# Design review: a 75-residue minibinder against a bacterial CAP domain-containing protein

The target is a CAP domain-containing protein from Rhodobacterales, possibly shown here as only one domain of it.

Target sequence: MLRVLTAGIAVALCLSGCGGSSVQRVPGAPHLRASDLDEVQMNMLESVNDMRRLAGVAPVALSPELSRAAAAQAADISAQKRAWAWGSDWSSPYARIARAGYPGQLVAELYSQSFDTELETLTAWLQDEAWAESIRDPAATDLGFAFHQDASGMIWWVLTLGSRGGAAQ

Starting binder: EELEEAIRERVSGGRKILERNPDDPEALFRLGQALEYLDGKPVNPSDFRRGKVSPELRERLERAARILEEREARR

The predicted pose of the binder on its target:
Amino acid sequence: MLRVLTAGIAVALCLSGCGGSSVQRVPGAPHLRASDLDEVQMNMLESVNDMRRLAGVAPVALSPELSRAAAAQAADISAQKRAWAWGSDWSSPYARIARAGYPGQLVAELYSQSFDTELETLTAWLQDEAWAESIRDPAATDLGFAFHQDASGMIWWVLTLGSRGGAAQ
Amino acid sequence: EELEEAIRERVSGGRKILERNPDDPEALFRLGQALEYLDGKPVNPSDFRRGKVSPELRERLERAARILEEREARR
Repeated sequence: MLRVLTAGIAVALCLSGCGGSSVQRVPGAPHLRASDLDEVQMNMLESVNDMRRLAGVAPVALSPELSRAAAAQAADISAQKRAWAWGSDWSSPYARIARAGYPGQLVAELYSQSFDTELETLTAWLQDEAWAESIRDPAATDLGFAFHQDASGMIWWVLTLGSRGGAAQ
Repeated sequence: EELEEAIRERVSGGRKILERNPDDPEALFRLGQALEYLDGKPVNPSDFRRGKVSPELRERLERAARILEEREARR
């Protein structure tokens, strides 16, 4: 992070001494992303389940399979520079969750770019009625969530909801 | 241009699947991508679950697919 952009660098003065509020929100800044991923997934899961509880529907469980599909798509739409449902290999979200080994049916896939946190992203998704309805869909039993940060610092987010009930058949 | 053509190809494949499997959710979702492209609003895959597609939604999906085909024919 240190001397990335400014020629004038005065210096790496704060490198070791300024630990107090050291987390920076600068895109592309090095941060504790591995530990952030687990916390990010749990924060999203808890927020979604809070909304589901308020709506009177059952909570969803975090699914490794759906999270793996979401991670692949987040990296893919980042490489495509396009937030949409299709992979660069023309895969649909249906094909992607099947490929990841998810045994149930797709309920929804939500995606976006920008935003620095999972909670900002959720707030933005809730502005769309169809996506907000998907988050509260009683058929959903499982959630996957992931992000990918590209070299520019842009963060690409994907959330996938699935149902092991089979009722959509 | 490239996006619209890509969606048209997905929709064409979906329509072929629907000839043999009229309620296939992924094929209906492909037509939903035409609707999303033209309307600018995301479609919800759960709306394409078996038994959930109303005649009104099916007509909207088919109309969106026809609109994309007609745009290609005019070029």

Every structure and outcome below was computed, not measured, so real experiments could rank these binders differently.

Step 1. With L3I, E9P, E26G and E36Q installed, the binder was predicted to be a far inferior one, and the parent stayed in place. In the parent, L3 on helix 1 packed against the target's R82 and W84, and E9 sat near W90. On helix 2, E26 hydrogen-bonded to S92 and E36 to Y111. The variant's modelled placement was too uncertain to read new contacts. Proline and glycine both tend to weaken helices, so E9P and E26G may have contributed, but the four replacements cannot be separated.

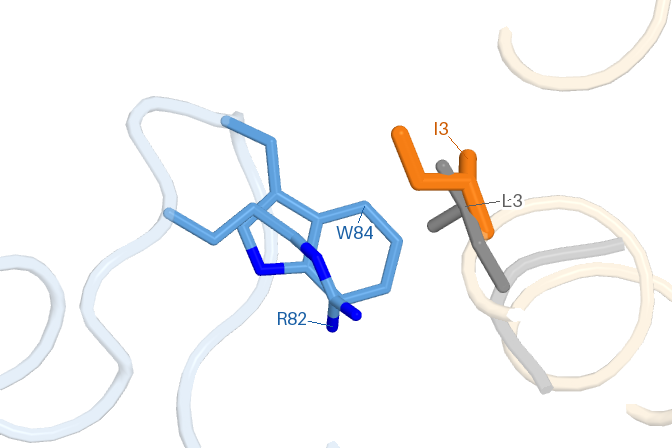
Close-up of L3I, with the old side chain in gray, the new one in orange and the target's R82 and W84 in blue. In every panel, a dashed line is a polar contact in that particular model; the text counts only contacts that most of the models share.

Step 2. Consider L3F, E26P, P42M and R49I. Relative to the parent, the binder's predicted affinity for the target was greatly lowered, and the parent was kept. Two of these positions lie in the loop after helix 2: P42 had packed on the target's D128 and W131, and R49 had formed a salt bridge with D137. Again the model gave no trustworthy placement, so the fate of those contacts is unknown. Proline within helix 2 is a plausible source of trouble, though not an isolated one.

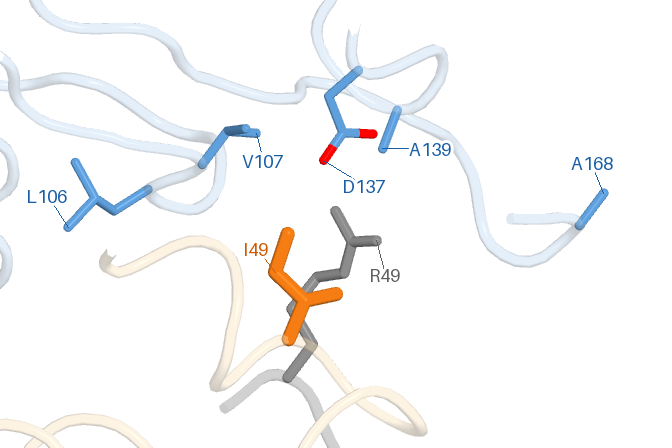
Close-up of R49I, with the target's L106, V107, D137, A139 and A168 drawn.

Step 3. Predicted binding by the R49N variant far surpassed that of the parent, and N49 was carried forward. This single replacement removed the loop arginine's salt bridge with the target's D137, and N49 made no steady contact of its own. Nearby, binder residue P45 gained a backbone hydrogen bond to Y94 and packed on Y94 and V107. The inference is that the salt bridge was worth less than the closer fit of the neighboring loop.

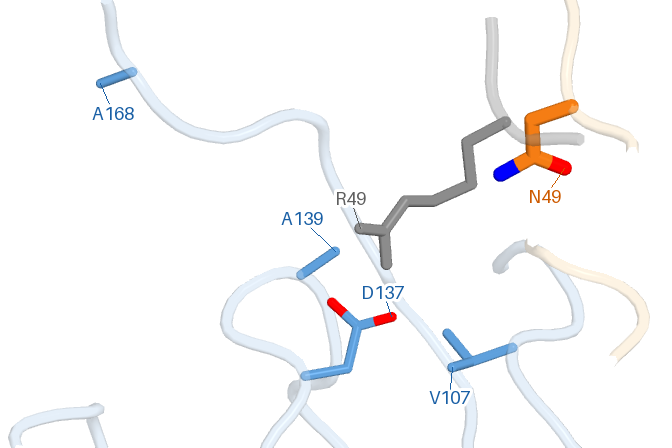
Close-up of R49N, with the target's V107, D137, A139 and A168 drawn.

Step 4. The R30K variant's predicted grip on the target was much looser than before, so R30 stayed. In the parent, this helix 2 arginine packed on the target's W86; the lysine made no steady contact. Both side chains are positively charged, so charge alone does not account for the drop. Arginine's flat, broad end group suits an aromatic ring better than lysine's slimmer chain, which probably mattered in this version of the interface.

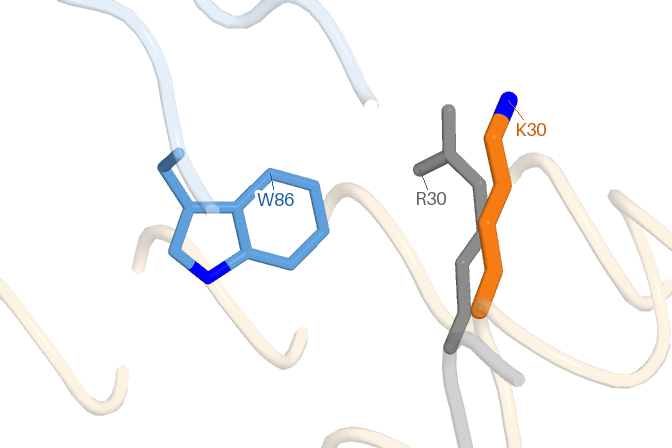
Close-up of R30K, with the target's W86 drawn.

Step 5. With E2T and P45V installed, the binder was predicted to be an inferior one, and the parent was retained. E2, near the start of the chain, had only grazed the target's R82, and T2 made no steady contact. In the loop, V45 still packed on Y94, L106 and A108 but lost P45's backbone hydrogen bond to Y94 and its packing on V107. The whole binder also shifted: L3 and A6 moved onto W90, while P42 left D128. The loss may reflect that shift as much as either replacement.

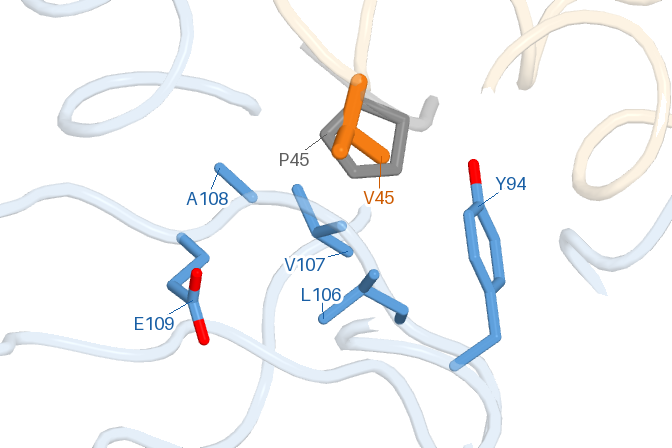
Close-up of P45V, with the target's Y94, L106, V107, A108 and E109 drawn.

Step 6. Consider E26I and F29L, neighbors on helix 2. Relative to the parent, the predicted affinity for the target was greatly lowered, and neither replacement was kept. E26 had hydrogen-bonded to the target's S92, while F29 had packed across A85, W86, P93 and Y94. The variant's placement was too uncertain to show what replaced those contacts. Isoleucine cannot make the side-chain hydrogen bond that glutamate made, and leucine lacks phenylalanine's ring; either loss could have contributed.

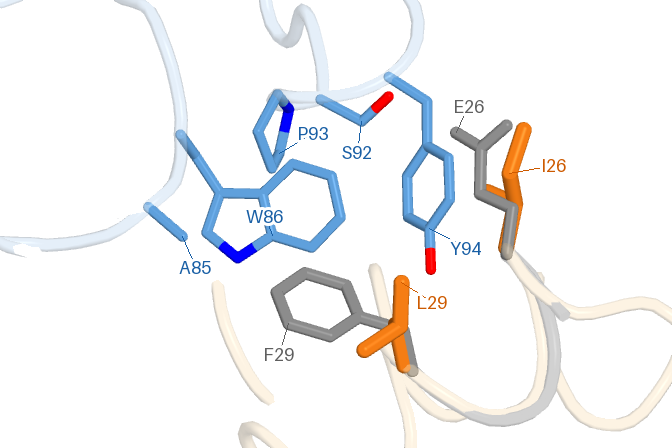
Close-up of E26I and F29L, with the target's A85, W86, S92, P93 and Y94 drawn.

Step 7. Predicted binding by the variant carrying L3F, P25L, E36Q and K41L trailed far behind that of the parent, which stayed. The new contacts look respectable: F3 packed on the target's R82, W84 and W90, and Q36 kept a hydrogen bond to Y111 while packing on W84 and W86. L25 and L41 made no steady contact. But the binder shifted, with R10 leaving W86 and E26 leaving Y94. Those losses may matter, though the contacts do not settle why the drop was so large.

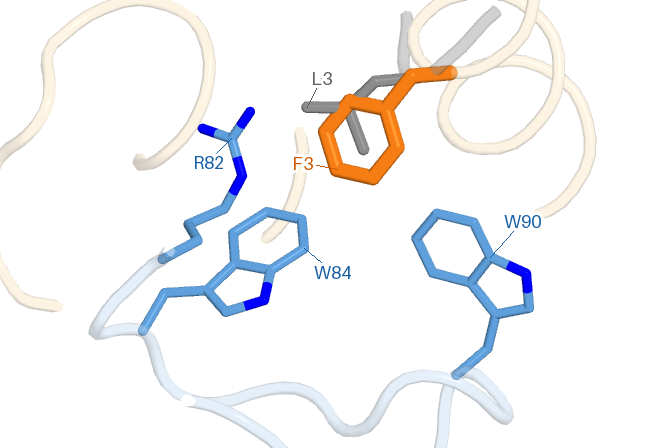
Close-up of L3F, with the target's R82, W84 and W90 drawn.

Step 8. The grip of the variant with E2T, Q33M, N44H and P45V on the target was predicted to be tighter than before, and all four replacements were carried forward. On helix 2, Q33 had packed only on the target's W86; M33 reached W84, W86 and W90. In the loop, N44 had hydrogen-bonded to the backbone of A130, whereas H44 hydrogen-bonded to D128 and packed on D128, A130 and W131. E2T and P45V had lost as a pair in step 5, so the gain probably depended on Q33M, N44H or both. Methionine's greasy, flexible chain is a natural match for a cluster of tryptophans.

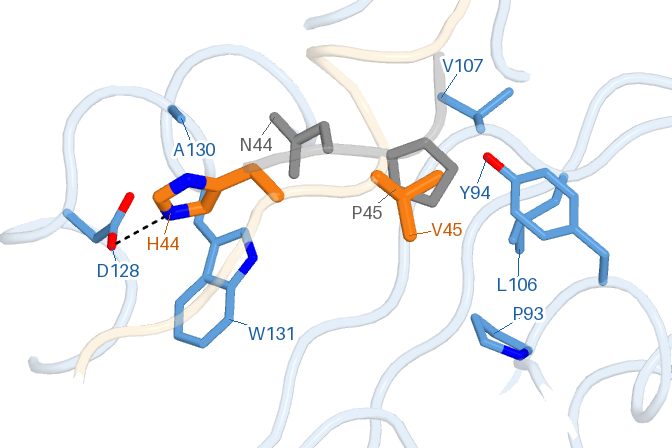
Close-up of N44H and P45V, with the target's P93, Y94, L106, V107, D128, A130 and W131 drawn.

Step 9. With R10Q, G13R, V45I and N49L installed, the binder was predicted to be an equivalent one, and the parent was kept. Q10 on helix 1 still packed on the target's W90, and R13 made no steady contact. In the loop, I45 and L49 both added packing on Y94, but F29 lost its own contact there, and L3 traded W90 for R82. The extra greasy contact seems to have been offset elsewhere.

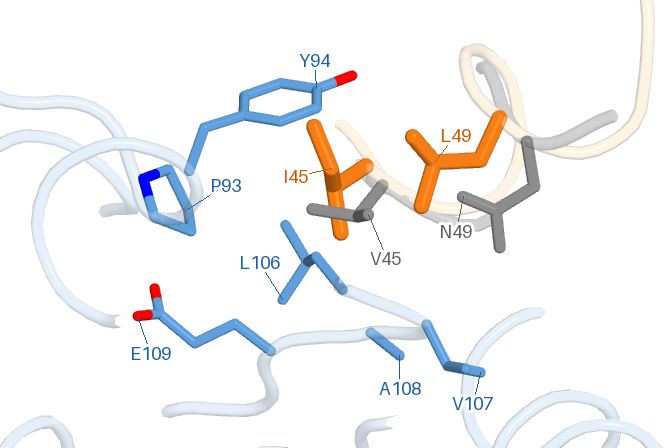
Close-up of V45I and N49L, with the target's P93, Y94, L106, V107, A108 and E109 drawn.

Step 10. Consider F29M, a single replacement on helix 2. Relative to the parent, the predicted affinity for the target was neither raised nor lowered to any clear degree, and F29 stayed. M29 still packed on the target's W86, P93 and Y94, giving up only A85. Methionine is also large and greasy, which probably explains why it could stand in for the aromatic ring.

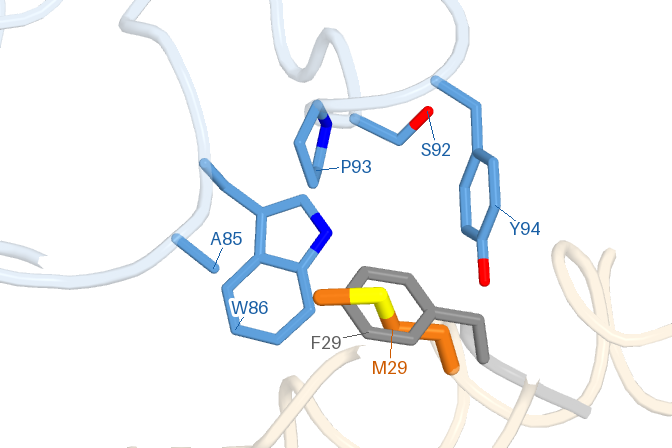
Close-up of F29M, with the target's A85, W86, S92, P93 and Y94 drawn.

Step 11. Predicted binding by the variant with A6S, R30G, E36A and P42D resembled that of the parent, which was retained. S6 kept its packing on the target's W90, and G30 gave up only a marginal touch on W86. A36 lost the hydrogen bond to Y111, but D42 formed one to the same residue, despite sitting near the like-charged D128. That exchange may have helped balance the result, though the four effects remain mixed.

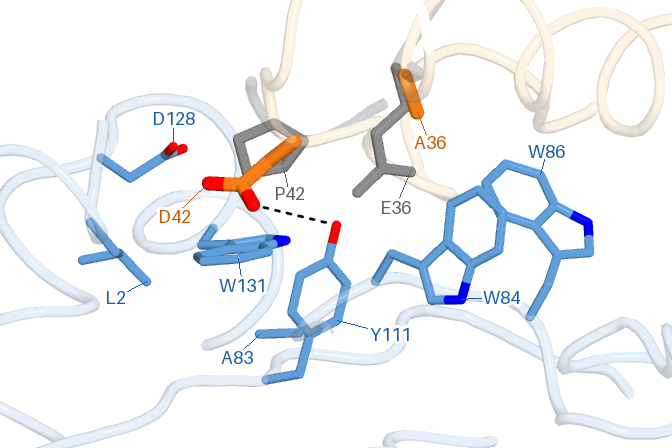
Close-up of E36A and P42D, with the target's L2, A83, W84, W86, Y111, D128 and W131 drawn.

Step 12. The grip of the variant with F29L, R30A, F48R and R50N on the target was predicted to be much looser than before, and the parent stayed. L29 kept the target's W86 and Y94 but lost A85 and P93. In the loop, R50's salt bridge with D137 disappeared while R48 formed a new one to the same residue, so that charge pairing was moved, not lost. V45 also let go of A108. The reduced greasy contact is a likely factor, but no single replacement can be blamed.

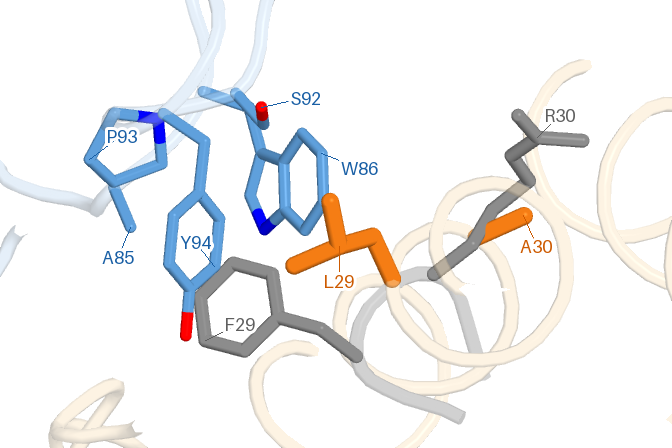
Close-up of F29L and R30A, with the target's A85, W86, S92, P93 and Y94 drawn.

Step 13. With F29L, M33Q, N49A and E69S installed, the binder was predicted to be a far inferior one, and the parent was kept. L29 preserved all of F29's packing partners on the target. Q33 still packed on W86 and W90 but lost W84, while A49 and S69 made no substantial contact. Putting a polar side chain back among the tryptophans is a plausible cost, though it was not tested alone.

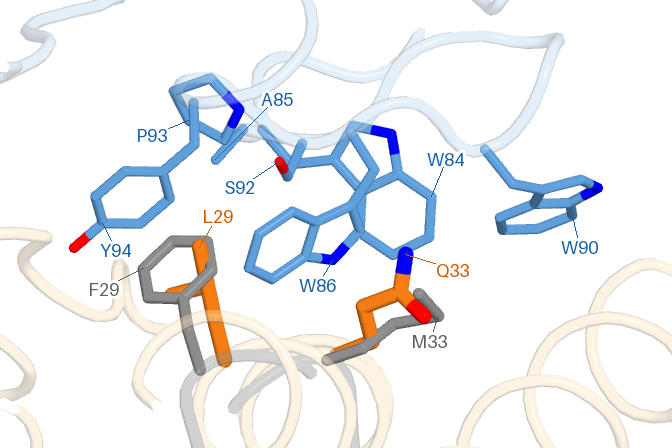
Close-up of F29L and M33Q, with the target's W84, A85, W86, W90, S92, P93 and Y94 drawn.

Step 14. Consider V45R, alone in the loop. Relative to the parent, the predicted affinity for the target was greatly lowered, and V45 stayed. Counting contacts would suggest otherwise: R45 kept its packing on the target's L106 and A108, added packing on Y94 and hydrogen-bonded to it. The likely reason is that placing a charged side chain against a largely greasy surface costs more than the new contacts return.

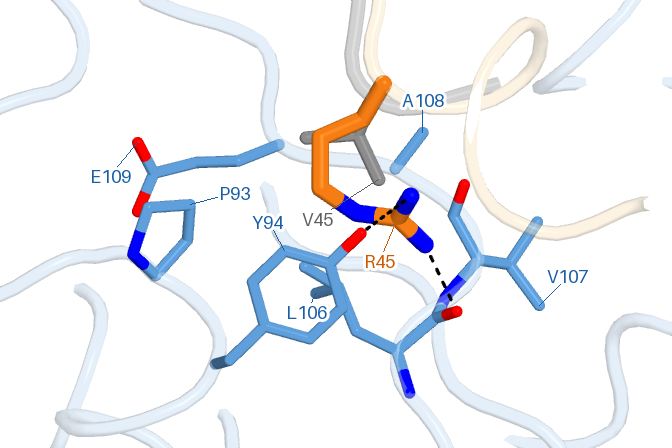
Close-up of V45R, with the target's P93, Y94, L106, V107, A108 and E109 drawn.

Step 15. Predicted binding by the variant with F29P and M33I trailed that of the parent, which remained. P29 packed only on the target's W86, losing A85, P93 and Y94. I33 retained all three tryptophan contacts of M33, and E36 gained hydrogen bonds to W86 and to the backbone of A85. Those gains did not rescue the design. The smaller, helix-unfriendly proline is the likelier weak point, but the pair was tested together.

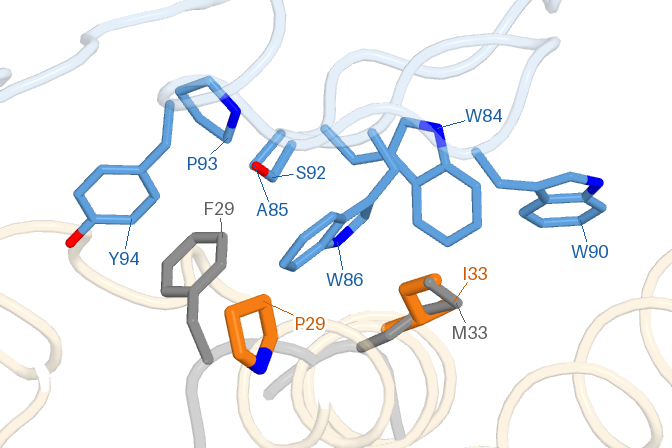
Close-up of F29P and M33I, with the target's W84, A85, W86, W90, S92, P93 and Y94 drawn.

Step 16. The grip of the variant with A6G and R30K on the target was predicted to be tighter than before, and both replacements were carried forward. G6 on helix 1 only brushed the target's W90, where A6 had packed, and K30 touched W86 as lightly as R30 had. The contacts do not explain the gain. They do show that R30 had less to lose here than in step 4, when it packed firmly on W86.

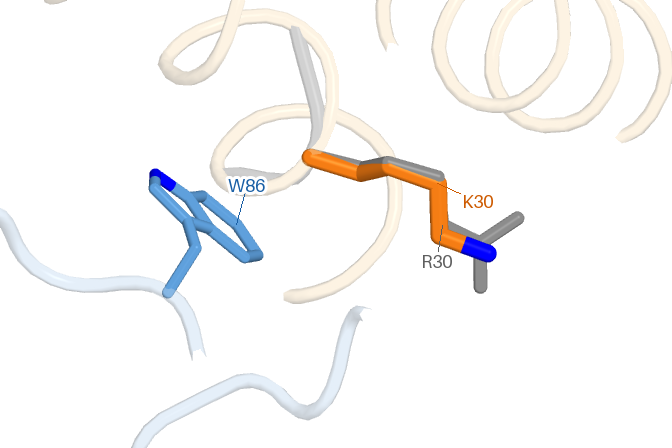
Close-up of R30K, with the target's W86 drawn.

Step 17. With M33V and Y37I installed, the binder was predicted to be a far inferior one, and the parent stayed. V33 packed only on the target's W86, losing W84 and W90, and I7 on helix 1 also lost W84. I37 gave up Y37's faint touches on R82 and W84. Valine is shorter than methionine, which probably left the tryptophan cluster poorly filled, although Y37I may have added to the damage.

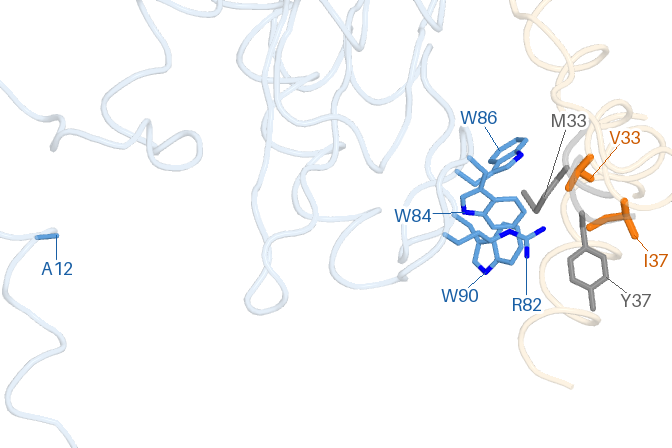
Close-up of M33V and Y37I, with the target's A12, R82, W84, W86 and W90 drawn.

Step 18. Consider G6L, I7V, F29W and L38M. Relative to the parent, the predicted affinity for the target was lowered, and the parent was kept. W29 held all of F29's packing partners on the target, and L6 packed on W90. V7, however, lost I7's packing on W84 and W90, while M38 made no steady contact. The shorter side chain at position 7 may have contributed, but the replacements were not separated.

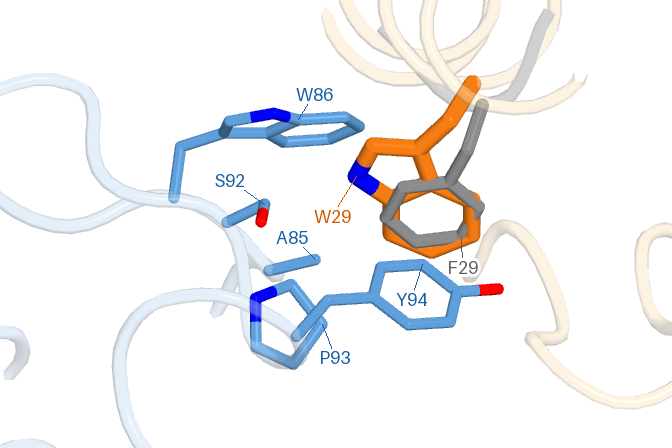
Close-up of F29W, with the target's A85, W86, S92, P93 and Y94 drawn.

The best design was therefore the one from step 16, predicted to bind far better than the starting binder. It carries E2T, A6G, R30K, Q33M, N44H, P45V and R49N.

Final binder: ETLEEGIRERVSGGRKILERNPDDPEALFKLGMALEYLDGKPVHVSDFNRGKVSPELRERLERAARILEEREARR

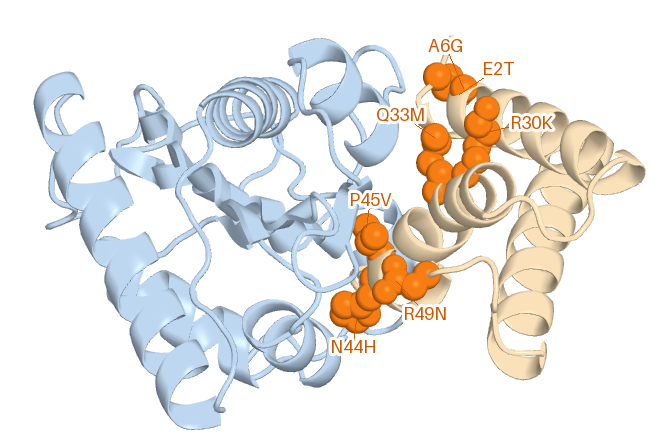
The whole final complex, with the target in pale blue, the binder in pale orange and the side chains that differ from the start as orange spheres.

What this target wants, as far as the predictions go, is a greasy, well-filled helical face against W84, W86 and W90, joined to a loop that lies snugly along L106 and A108. L3, I7 and M33 supply much of the first. Position 33 favors a long, greasy side chain: glutamine and valine appeared only in variants that lost badly, and isoleucine in one that lost less, always with other replacements.

Position 29 favors a large side chain that can cover A85, W86, P93 and Y94. Phenylalanine served well and methionine alone matched it. Leucine, proline and tryptophan all came in losing combinations, so the case against each is suggestive only.

In the loop, position 45 favors a modest greasy residue. Valine works in the final design, isoleucine was tolerated in a mixture, and arginine alone was clearly unfavorable. H44 suits the acidic D128 beside W131, and P42 adds packing on W131. At position 49, asparagine was strongly favored over arginine, so a visible salt bridge is not proof of value.

E36 offers a hydrogen bond to Y111, yet one mixture without it held level, so it looks useful, not essential. Positions 6 and 30 depend on their surroundings: glycine and lysine there were favored together, although lysine alone had lost badly in an earlier parent. The predictions favor avoiding charge at position 45 and, more tentatively, proline within helix 2 and shorter or polar side chains at position 33.